Tuning a nanobody against an Imm1 family immunity protein

The target was an Imm1 family immunity protein from Burkholderia, or possibly one domain of it. Its site lay mostly on beta strands and neighbouring loops, mixing hydrophobic, polar and acidic side chains.

Target sequence: MYADDFDGENEVATLDELIEFLGRKPAFNANNFTLTFEDDGFPQLNIFSKDEIAVVYYMDAGENFVSQGRSREVAVETFYENKLGGEVKLAKSCVVAKDEAIEAAKQFFSTRKRPDVLSWDEL

Starting nanobody: QVQLVESGGGLVQAGGSLRLSCAASGFISSILIVWWYRQAPGKEREWVAAIRISSGRTWYADSVKGRFTISRDNAKNTVYLQMNSLKPEDTAVYYCNVLTFPAVDPKSNYWGQGTQVTVSA

This is the structural model for those sequences.
Amino acid sequence: MYADDFDGENEVATLDELIEFLGRKPAFNANNFTLTFEDDGFPQLNIFSKDEIAVVYYMDAGENFVSQGRSREVAVETFYENKLGGEVKLAKSCVVAKDEAIEAAKQFFSTRKRPDVLSWDEL
Amino acid sequence: QVQLVESGGGLVQAGGSLRLSCAASGFISSILIVWWYRQAPGKEREWVAAIRISSGRTWYADSVKGRFTISRDNAKNTVYLQMNSLKPEDTAVYYCNVLTFPAVDPKSNYWGQGTQVTVSA
């Protein structure tokens, strides 16, 4: 699996390596992960993480989804594109627990398909 | 709202080159990824290239690898598709598709109207 974060491109070969990688918080108590299997880059799992929360995207060319969280509040939560900042304001309705995002990443690693451990909204 | 305008299509002989542009206007600071798609008459729409705007990271379909290059100019809010070594099989309407980050704005998926590319033998 190809795995990128704030510190650049990496490869992970095992679930243990994936879990360790997803624990990284290089700046702002945050990270931005991109997980892929193939050079064509799709399907792709993208994870914005900060503190103990995350927003997850699954993208597969015309079939694109964002995580559906529990909040009904009409508000935003701030995440970061890179270790220098690049603030990204995401709807609180999309926010899930970081542990749930990690479970989704583990399922994506094993199946190469959209994880069903999360609820999703189609984009 | 985001509005998208494709340009740069036209008629070219096989082996030739074209550069397509996708200019975004309006609310653009929240763009996650831009795709180029194409649709030939009687065929399903297919993706050919993608760029993640924040990182500049790019991806290509196998049918265009080594011939097409997607790029960005963030100052102009424009994404380009450089198409080299064009083949008659590349004849299609080319569309840009923009996914934005979800915020309080309810729409996050935008399509342009398309630009025609015709490659003659």
């Amino acid at each position: 699996m190809y795995a990128d974060d704030f510190d650049g491109e990496n490869e992970v070969a095992t679930l243990d390596e994936l879990i360790e990688f997803l624990g990284r918080k290089p700046a702002f108590n945050a990270n931005n992960f991109t997980l892929t299997f193939e050079d064509d880059g799709f399907p792709q799992l993208n994870i914005f993480s900060k503190d103990e929360i995350a927003v997850v995207y699954y993208m597969d060319a015309g079939e694109n989804f964002v995580s559906q969280g529990r909040s009904r509040e009409v508000a935003v939560e701030t995440f970061y594109e890179n270790k220098l900042g690049g603030e990204v304001k995401l709807a609180k309705s999309c926010v899930v627990a970081k542990d749930e995002a990690i479970e989704a990443a583990k399922q994506f690693f094993s199946t190469r398909k959209r994880p069903d451990v999360l609820s999703w909204d189609e984009l | 709202q985001v509005q998208l305008v494709e340009s740069g299509g036209g008629l070219v002989q096989a082996g030739g080159s074209l550069r397509l542009s996708c200019a975004a206007s309006g609310f653009i600071s929240s763009i996650l990824i831009v795709w180029w798609y194409r649709q030939a008459p009687g065929k399903e729409r297919e993706w050919v290239a993608a760029i993640r705007i924040s990182s500049g990271r790019t991806w290509y379909a196998d049918s265009v690898k080594g011939r097409f290059t997607i790029s960005r100019d963030n100052a102009k809010n424009t994404v380009y598709l450089q198409m080299n070594s064009l083949k008659p099989e590349d004849t299609a309407v080319y569309y840009c598709n923009v996914l934005t980050f979800p915020a309080v704005d309810p729409k996050s998926n935008y399509w342009g109207q398309g630009t025609q590319v015709t490659v003659s033998a």

All structures and outcomes here were computed, not measured. Numbering is sequential along each chain and follows no antibody scheme. Every mutation was made in the binder, on the running best.

The first mutant changed phenylalanine 101 to tyrosine, proline 102 to alanine and serine 108 to histidine, all in CDR3. Phe101 had rested on target Phe48, Val88 and Leu90, Pro102 had met target Tyr57, Val66, Ala91 and Cys94, and Ser108 had grazed target Leu123. The mutations probably left the binder holding more tightly, by prediction, and were carried forward. Tyr101 kept the same partners, the Ala102 backbone hydrogen-bonded to target Tyr57, His108 settled against target Leu123, and binder Arg52 gained a hydrogen bond to target Asn46. No single mutation could be credited.

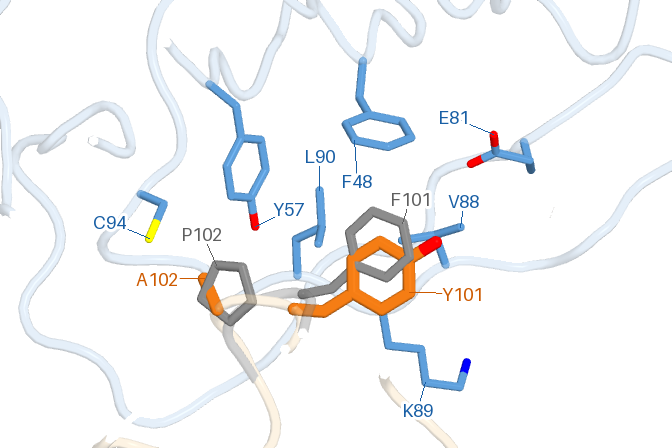
Phenylalanine 101 to tyrosine and proline 102 to alanine, with old side chains gray, new ones orange, and target residues including Phe48, Tyr57 and Leu90 blue. Dashes in these pictures mark polar contacts in a single prediction; the text counts only contacts that most of the models share.

Next came arginine 57 to isoleucine, tyrosine 101 to aspartate and asparagine 109 to aspartate. Arg57, in CDR2, had formed a salt bridge with target Asp4, Tyr101 had covered target Phe48, Val88 and Leu90, and Asn109 had brushed target Leu123. Swapped into the running best, these changes severely impaired predicted binding. No reliable complex emerged, though adding negative charge against an acidic target was a plausible cause.

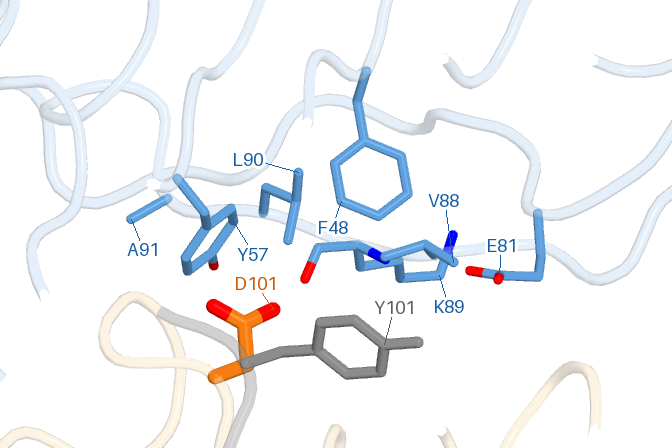
Tyrosine 101 to aspartate, overlaid on the earlier design's pose, near target Phe48, Val88 and Leu90.

Arginine 52 to serine altered a CDR2 residue that had hydrogen-bonded to target Thr34 and Asn46 and paired with target Glu81. The change hurt predicted binding. Ser52 made no lasting contact, and binder Ser54 lost its hydrogen bond to target Glu81. Serine presumably lacked the reach and charge to engage this polar patch.

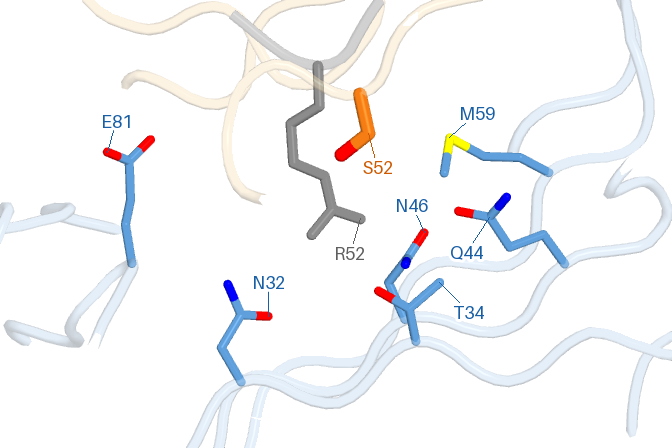
Arginine 52 to serine, near target Thr34, Asn46 and Glu81.

Another mutant combined arginine 52 to threonine, alanine 102 to glutamine and asparagine 109 to aspartate. Arg52 had held the polar patch, Ala102 had bonded to target Tyr57, and Asn109 had skimmed target Leu123. With these swapped in, the nanobody ended up a much weaker predicted binder. It could not be placed with confidence, so contacts offered no explanation, but losing Arg52 likely contributed.

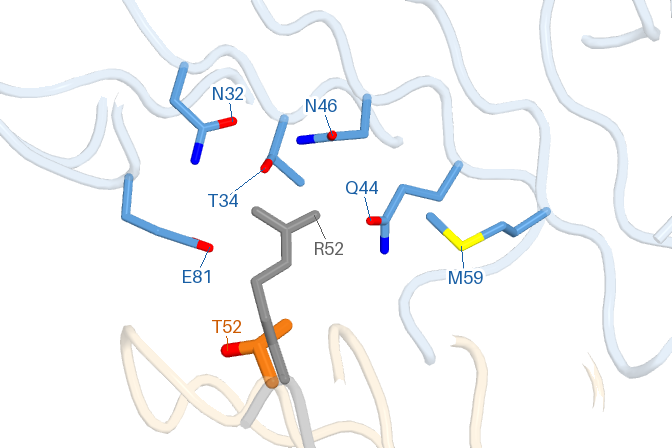
Arginine 52 to threonine, beside target Thr34, Asn46 and Glu81.

Leucine 32 to isoleucine, in CDR1, came with serine 54 to threonine and tyrosine 101 to glycine. Leu32 had touched target Tyr57, Ser54 had bonded to target Glu81, and Tyr101 had covered the hydrophobic patch around target Val88. Versus the running best, this mutant was predicted to bind far worse. Ile32 added target Phe48, but Thr54 lacked the hydrogen bond and Gly101 scarcely reached the surface. Removing the ring probably uncovered the patch and loosened CDR3.

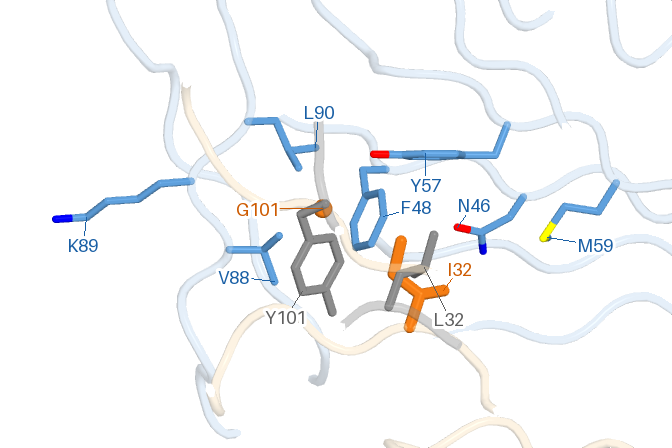
Tyrosine 101 to glycine and leucine 32 to isoleucine, near target Phe48, Tyr57 and Val88.

Leucine 32 to phenylalanine was tried alone, again replacing the side chain on target Tyr57. In the model it probably left the binder gripping more tightly, and it was kept. Phe32 lay against target Phe48, Tyr57 and Met59, although binder Ile33 lost touch with target Phe42. The broad ring apparently filled this aromatic and sulfur-containing patch better than leucine.

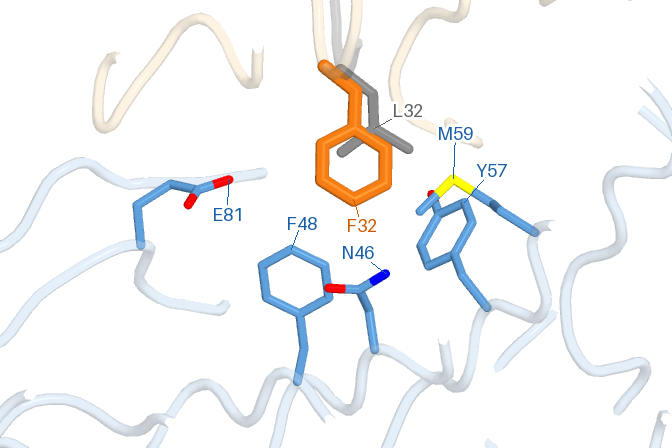
Leucine 32 to phenylalanine, beside target Phe48, Tyr57 and Met59.

The following mutant changed phenylalanine 32 to leucine, arginine 52 to glycine and tyrosine 101 to proline. Phe32 had occupied the aromatic patch and Arg52 the polar one, while Tyr101 had met target Val88 and Leu90 and bonded to target Glu81. Placed in the running best, the changes greatly impaired computed binding. Leu32 and Pro101 kept the packing partners, but Pro101 lost the hydrogen bond and Gly52 made no stable contact. The polar losses likely compounded the return to leucine.

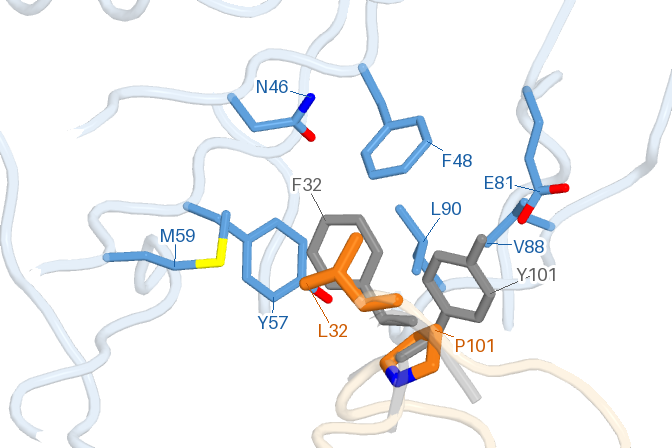
Phenylalanine 32 to leucine and tyrosine 101 to proline, near target Phe48, Glu81 and Leu90.

Arginine 52 to lysine was joined by serine 54 to threonine and alanine 102 to leucine. Arg52 and Ser54 had shared target Glu81, and Ala102 had packed against target Tyr57 and Val66. The combination hurt modelled binding. Lys52 hydrogen-bonded to target Thr34, Gln44 and Asn46 without the salt bridge, Thr54 preserved serine's contacts, and Leu102 kept the backbone bonds but shifted its packing to target Cys94. Either the missing bridge or that shift could have been responsible.

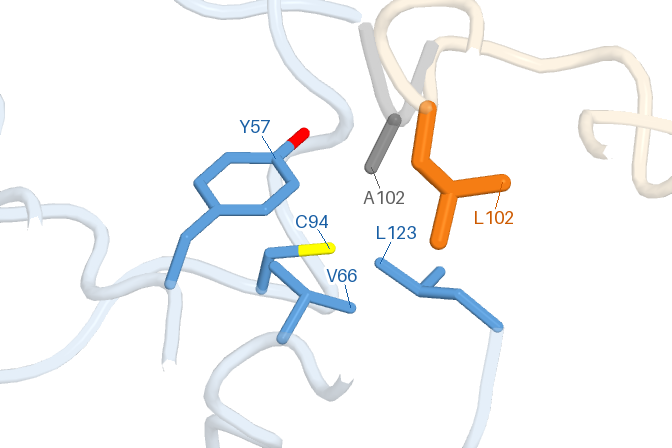
Alanine 102 to leucine, beside target Tyr57, Val66 and Cys94.

Then came isoleucine 28 to threonine, alanine 103 to glycine and valine 104 to leucine. Ile28 had lacked a steady partner, Ala103 had grazed target Lys89, Leu90 and Ala91, and Val104 had touched target Val74. With these swapped in, the nanobody ended up a stronger predicted binder and became the running best. Thr28 and Gly103 added no contacts, while Leu104 spread across target Val74, Ala75, Val76 and Ala91. Its longer hydrophobic reach was the likeliest reason, though never isolated, and binder Arg52 meanwhile lost its bond to target Asn46.

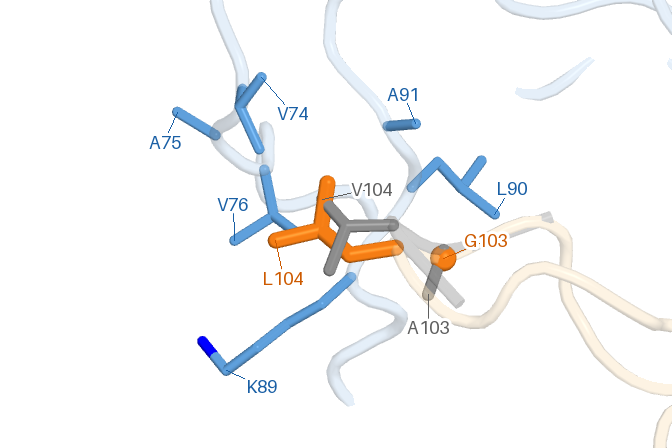
Valine 104 to leucine and alanine 103 to glycine, near target Val74, Val76 and Ala91.

Phenylalanine 32 to leucine returned with leucine 99 to valine and leucine 104 to aspartate. Phe32 had filled the aromatic patch, Leu99 had met target Asn64 and Leu123, and Leu104 had covered the stretch around target Val74. Versus the running best, the mutant was expected to bind far worse. Val99 kept its partners, but Leu32 lost target Phe48, and Asp104 only brushed target Ala75 and Val76. A carboxylate probably suited that nonpolar surface poorly.

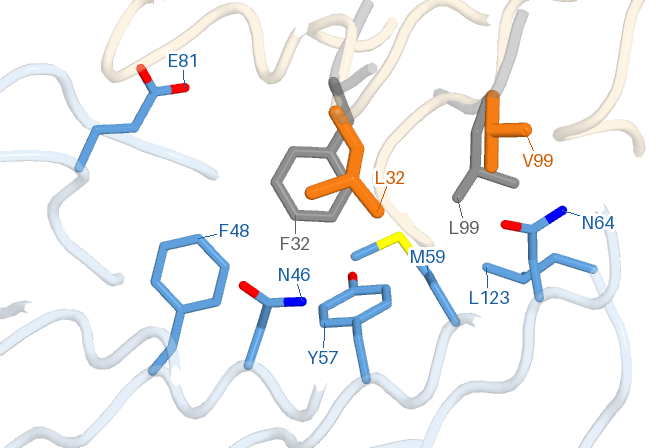
Phenylalanine 32 to leucine and leucine 99 to valine, near target Phe48, Asn64 and Leu123.

A further mutant carried phenylalanine 32 to isoleucine, serine 54 to tryptophan and arginine 57 to serine. The old residues had engaged the target's aromatic patch, Glu81 and Asp4, respectively. By prediction, the binder was probably left holding less tightly. Ile32 retained only target Tyr57, Trp54 leaned on target Asn32 and Glu81 without hydrogen bonding, and Ser57 lost contact. Binder Arg52 also lost its salt bridge, so packing and charge pairing both seemed to suffer.

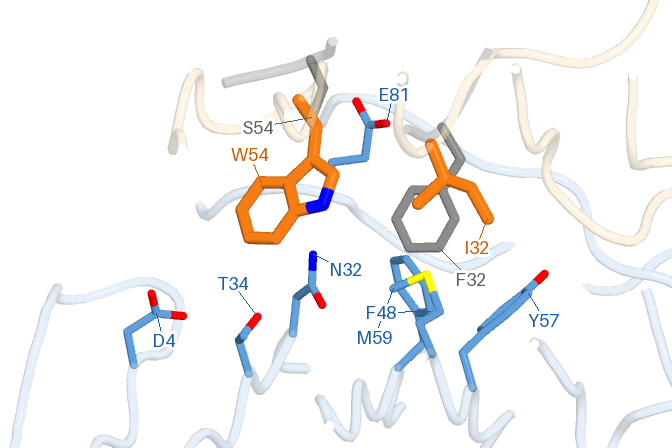
Phenylalanine 32 to isoleucine and serine 54 to tryptophan, near target Asn32, Tyr57 and Glu81.

Phenylalanine 32 to aspartate replaced the ring on target Phe48, Tyr57 and Met59. Swapped into the running best, it sharply impaired predicted binding. Asp32 merely grazed target Met59, and binder Arg52 traded target Thr34 and Glu81 for Gln44 and Asn46. A short, charged side chain likely left the hydrophobic surface unfilled and disturbed the adjacent polar network.

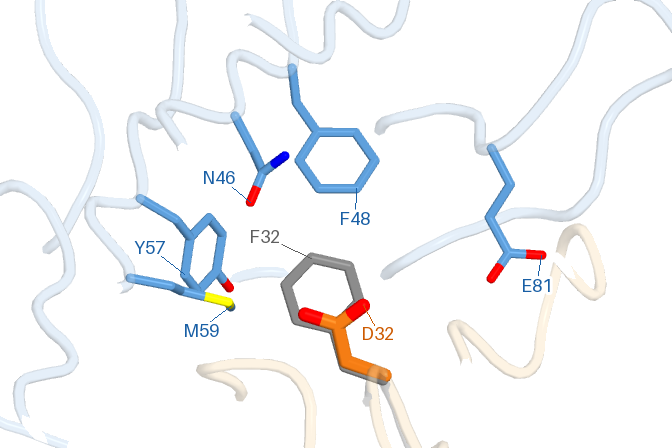
Phenylalanine 32 to aspartate, beside target Phe48, Tyr57 and Met59.

Alanine 50 to leucine accompanied arginine 57 to tyrosine and alanine 102 to phenylalanine. Ala50 had touched target Phe42, Arg57 had paired with target Asp4, and Ala102 had sat against target Val66. The changes badly hurt computed binding. Leu50 kept its partner, binder Tyr57 replaced the salt bridge with a hydrogen bond, and Phe102 reached target Cys94 and Leu123. However, binder Phe32 and Trp35 lost target Met59, and binder Tyr37 lost target Gly62, suggesting that added bulk displaced neighbouring contacts.

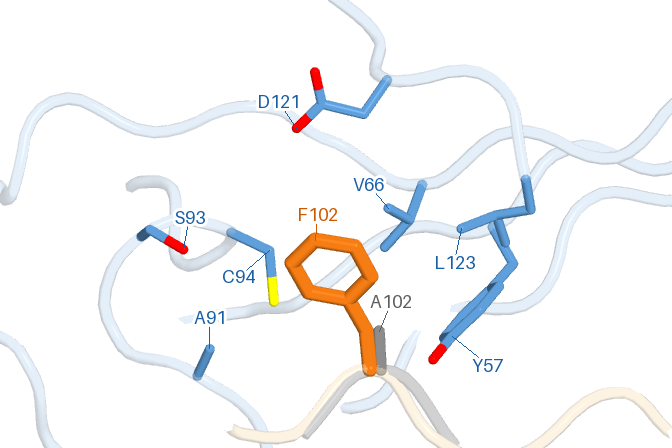
Alanine 102 to phenylalanine, near target Val66, Cys94 and Leu123.

Phenylalanine 32 to tyrosine came with serine 54 to proline and leucine 104 to phenylalanine. Phe32 had covered the aromatic patch, Ser54 had bonded to target Glu81, and Leu104 had linked the target's Val74 stretch and Ala91. With these swapped in, the nanobody ended up a weaker predicted binder. Tyr32 kept the same partners, but Phe104 lost target Ala91, Pro54 could not donate a hydrogen bond, and binder Arg52 lost its salt bridge. A looser hold on target Glu81 was a plausible cause.

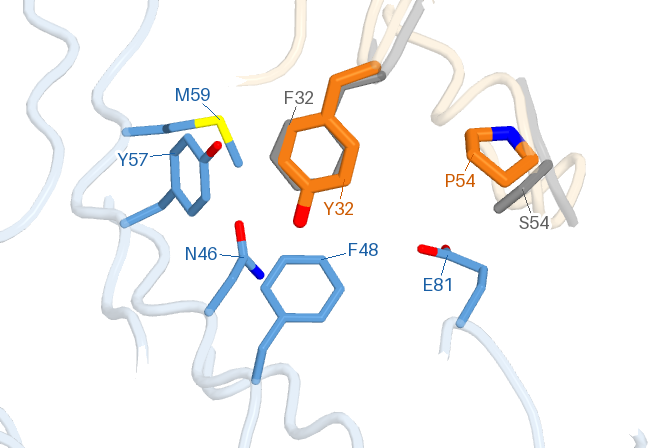
Phenylalanine 32 to tyrosine and serine 54 to proline, near target Phe48, Met59 and Glu81.

Serine 29 to phenylalanine was combined with arginine 57 to serine and histidine 108 to serine. Ser29 had made no regular contact, Arg57 had paired with target Asp4, and His108 had rested on target Leu123. Versus the running best, this mutant was predicted to bind worse. Phe29 and Ser57 found no steady partners, and Ser108 only skimmed target Leu123. The lost salt bridge and packing may both have mattered.

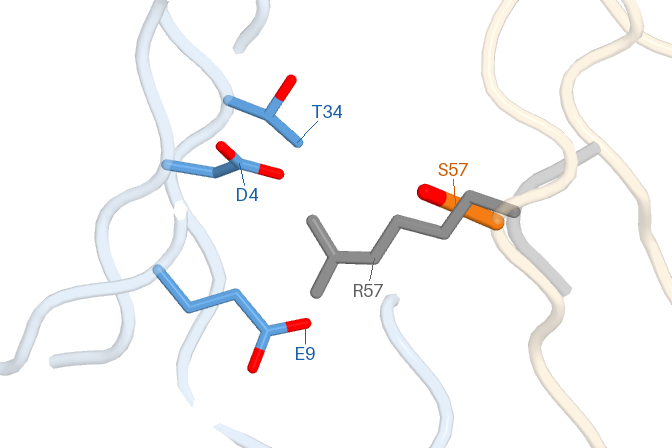
Arginine 57 to serine, near target Asp4, Glu9 and Thr34.

The overall best design carried Thr28, Phe32, Tyr101, Ala102, Gly103, Leu104 and His108. It had a confidently modelled interface and was predicted to bind far better than the start.

Final nanobody: QVQLVESGGGLVQAGGSLRLSCAASGFTSSIFIVWWYRQAPGKEREWVAAIRISSGRTWYADSVKGRFTISRDNAKNTVYLQMNSLKPEDTAVYYCNVLTYAGLDPKHNYWGQGTQVTVSA

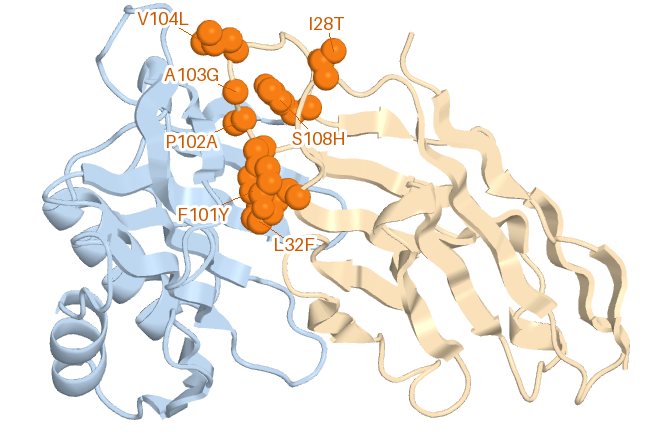
The whole final complex, with the target pale blue, the binder pale orange and side chains differing from the start as orange spheres.

For this target, the predictions favored hydrophobic packing flanked by positive charge. The clearest cases, each tested alone, were binder Phe32 on target Phe48, Tyr57 and Met59, and binder Arg52 reaching target Thr34 and Glu81. Combined mutants suggested that the binder also needed an aromatic ring at 101, leucine at 104, a small residue at 102, a small hydrogen-bond donor at 54, arginine at 57 and perhaps histidine at 108. Binder Trp35, Trp47 and Trp59 surrounded target Phe42 but were never varied. The predictions disfavored aspartate against hydrophobic patches, shortening either arginine, and added bulk where alanine already fitted.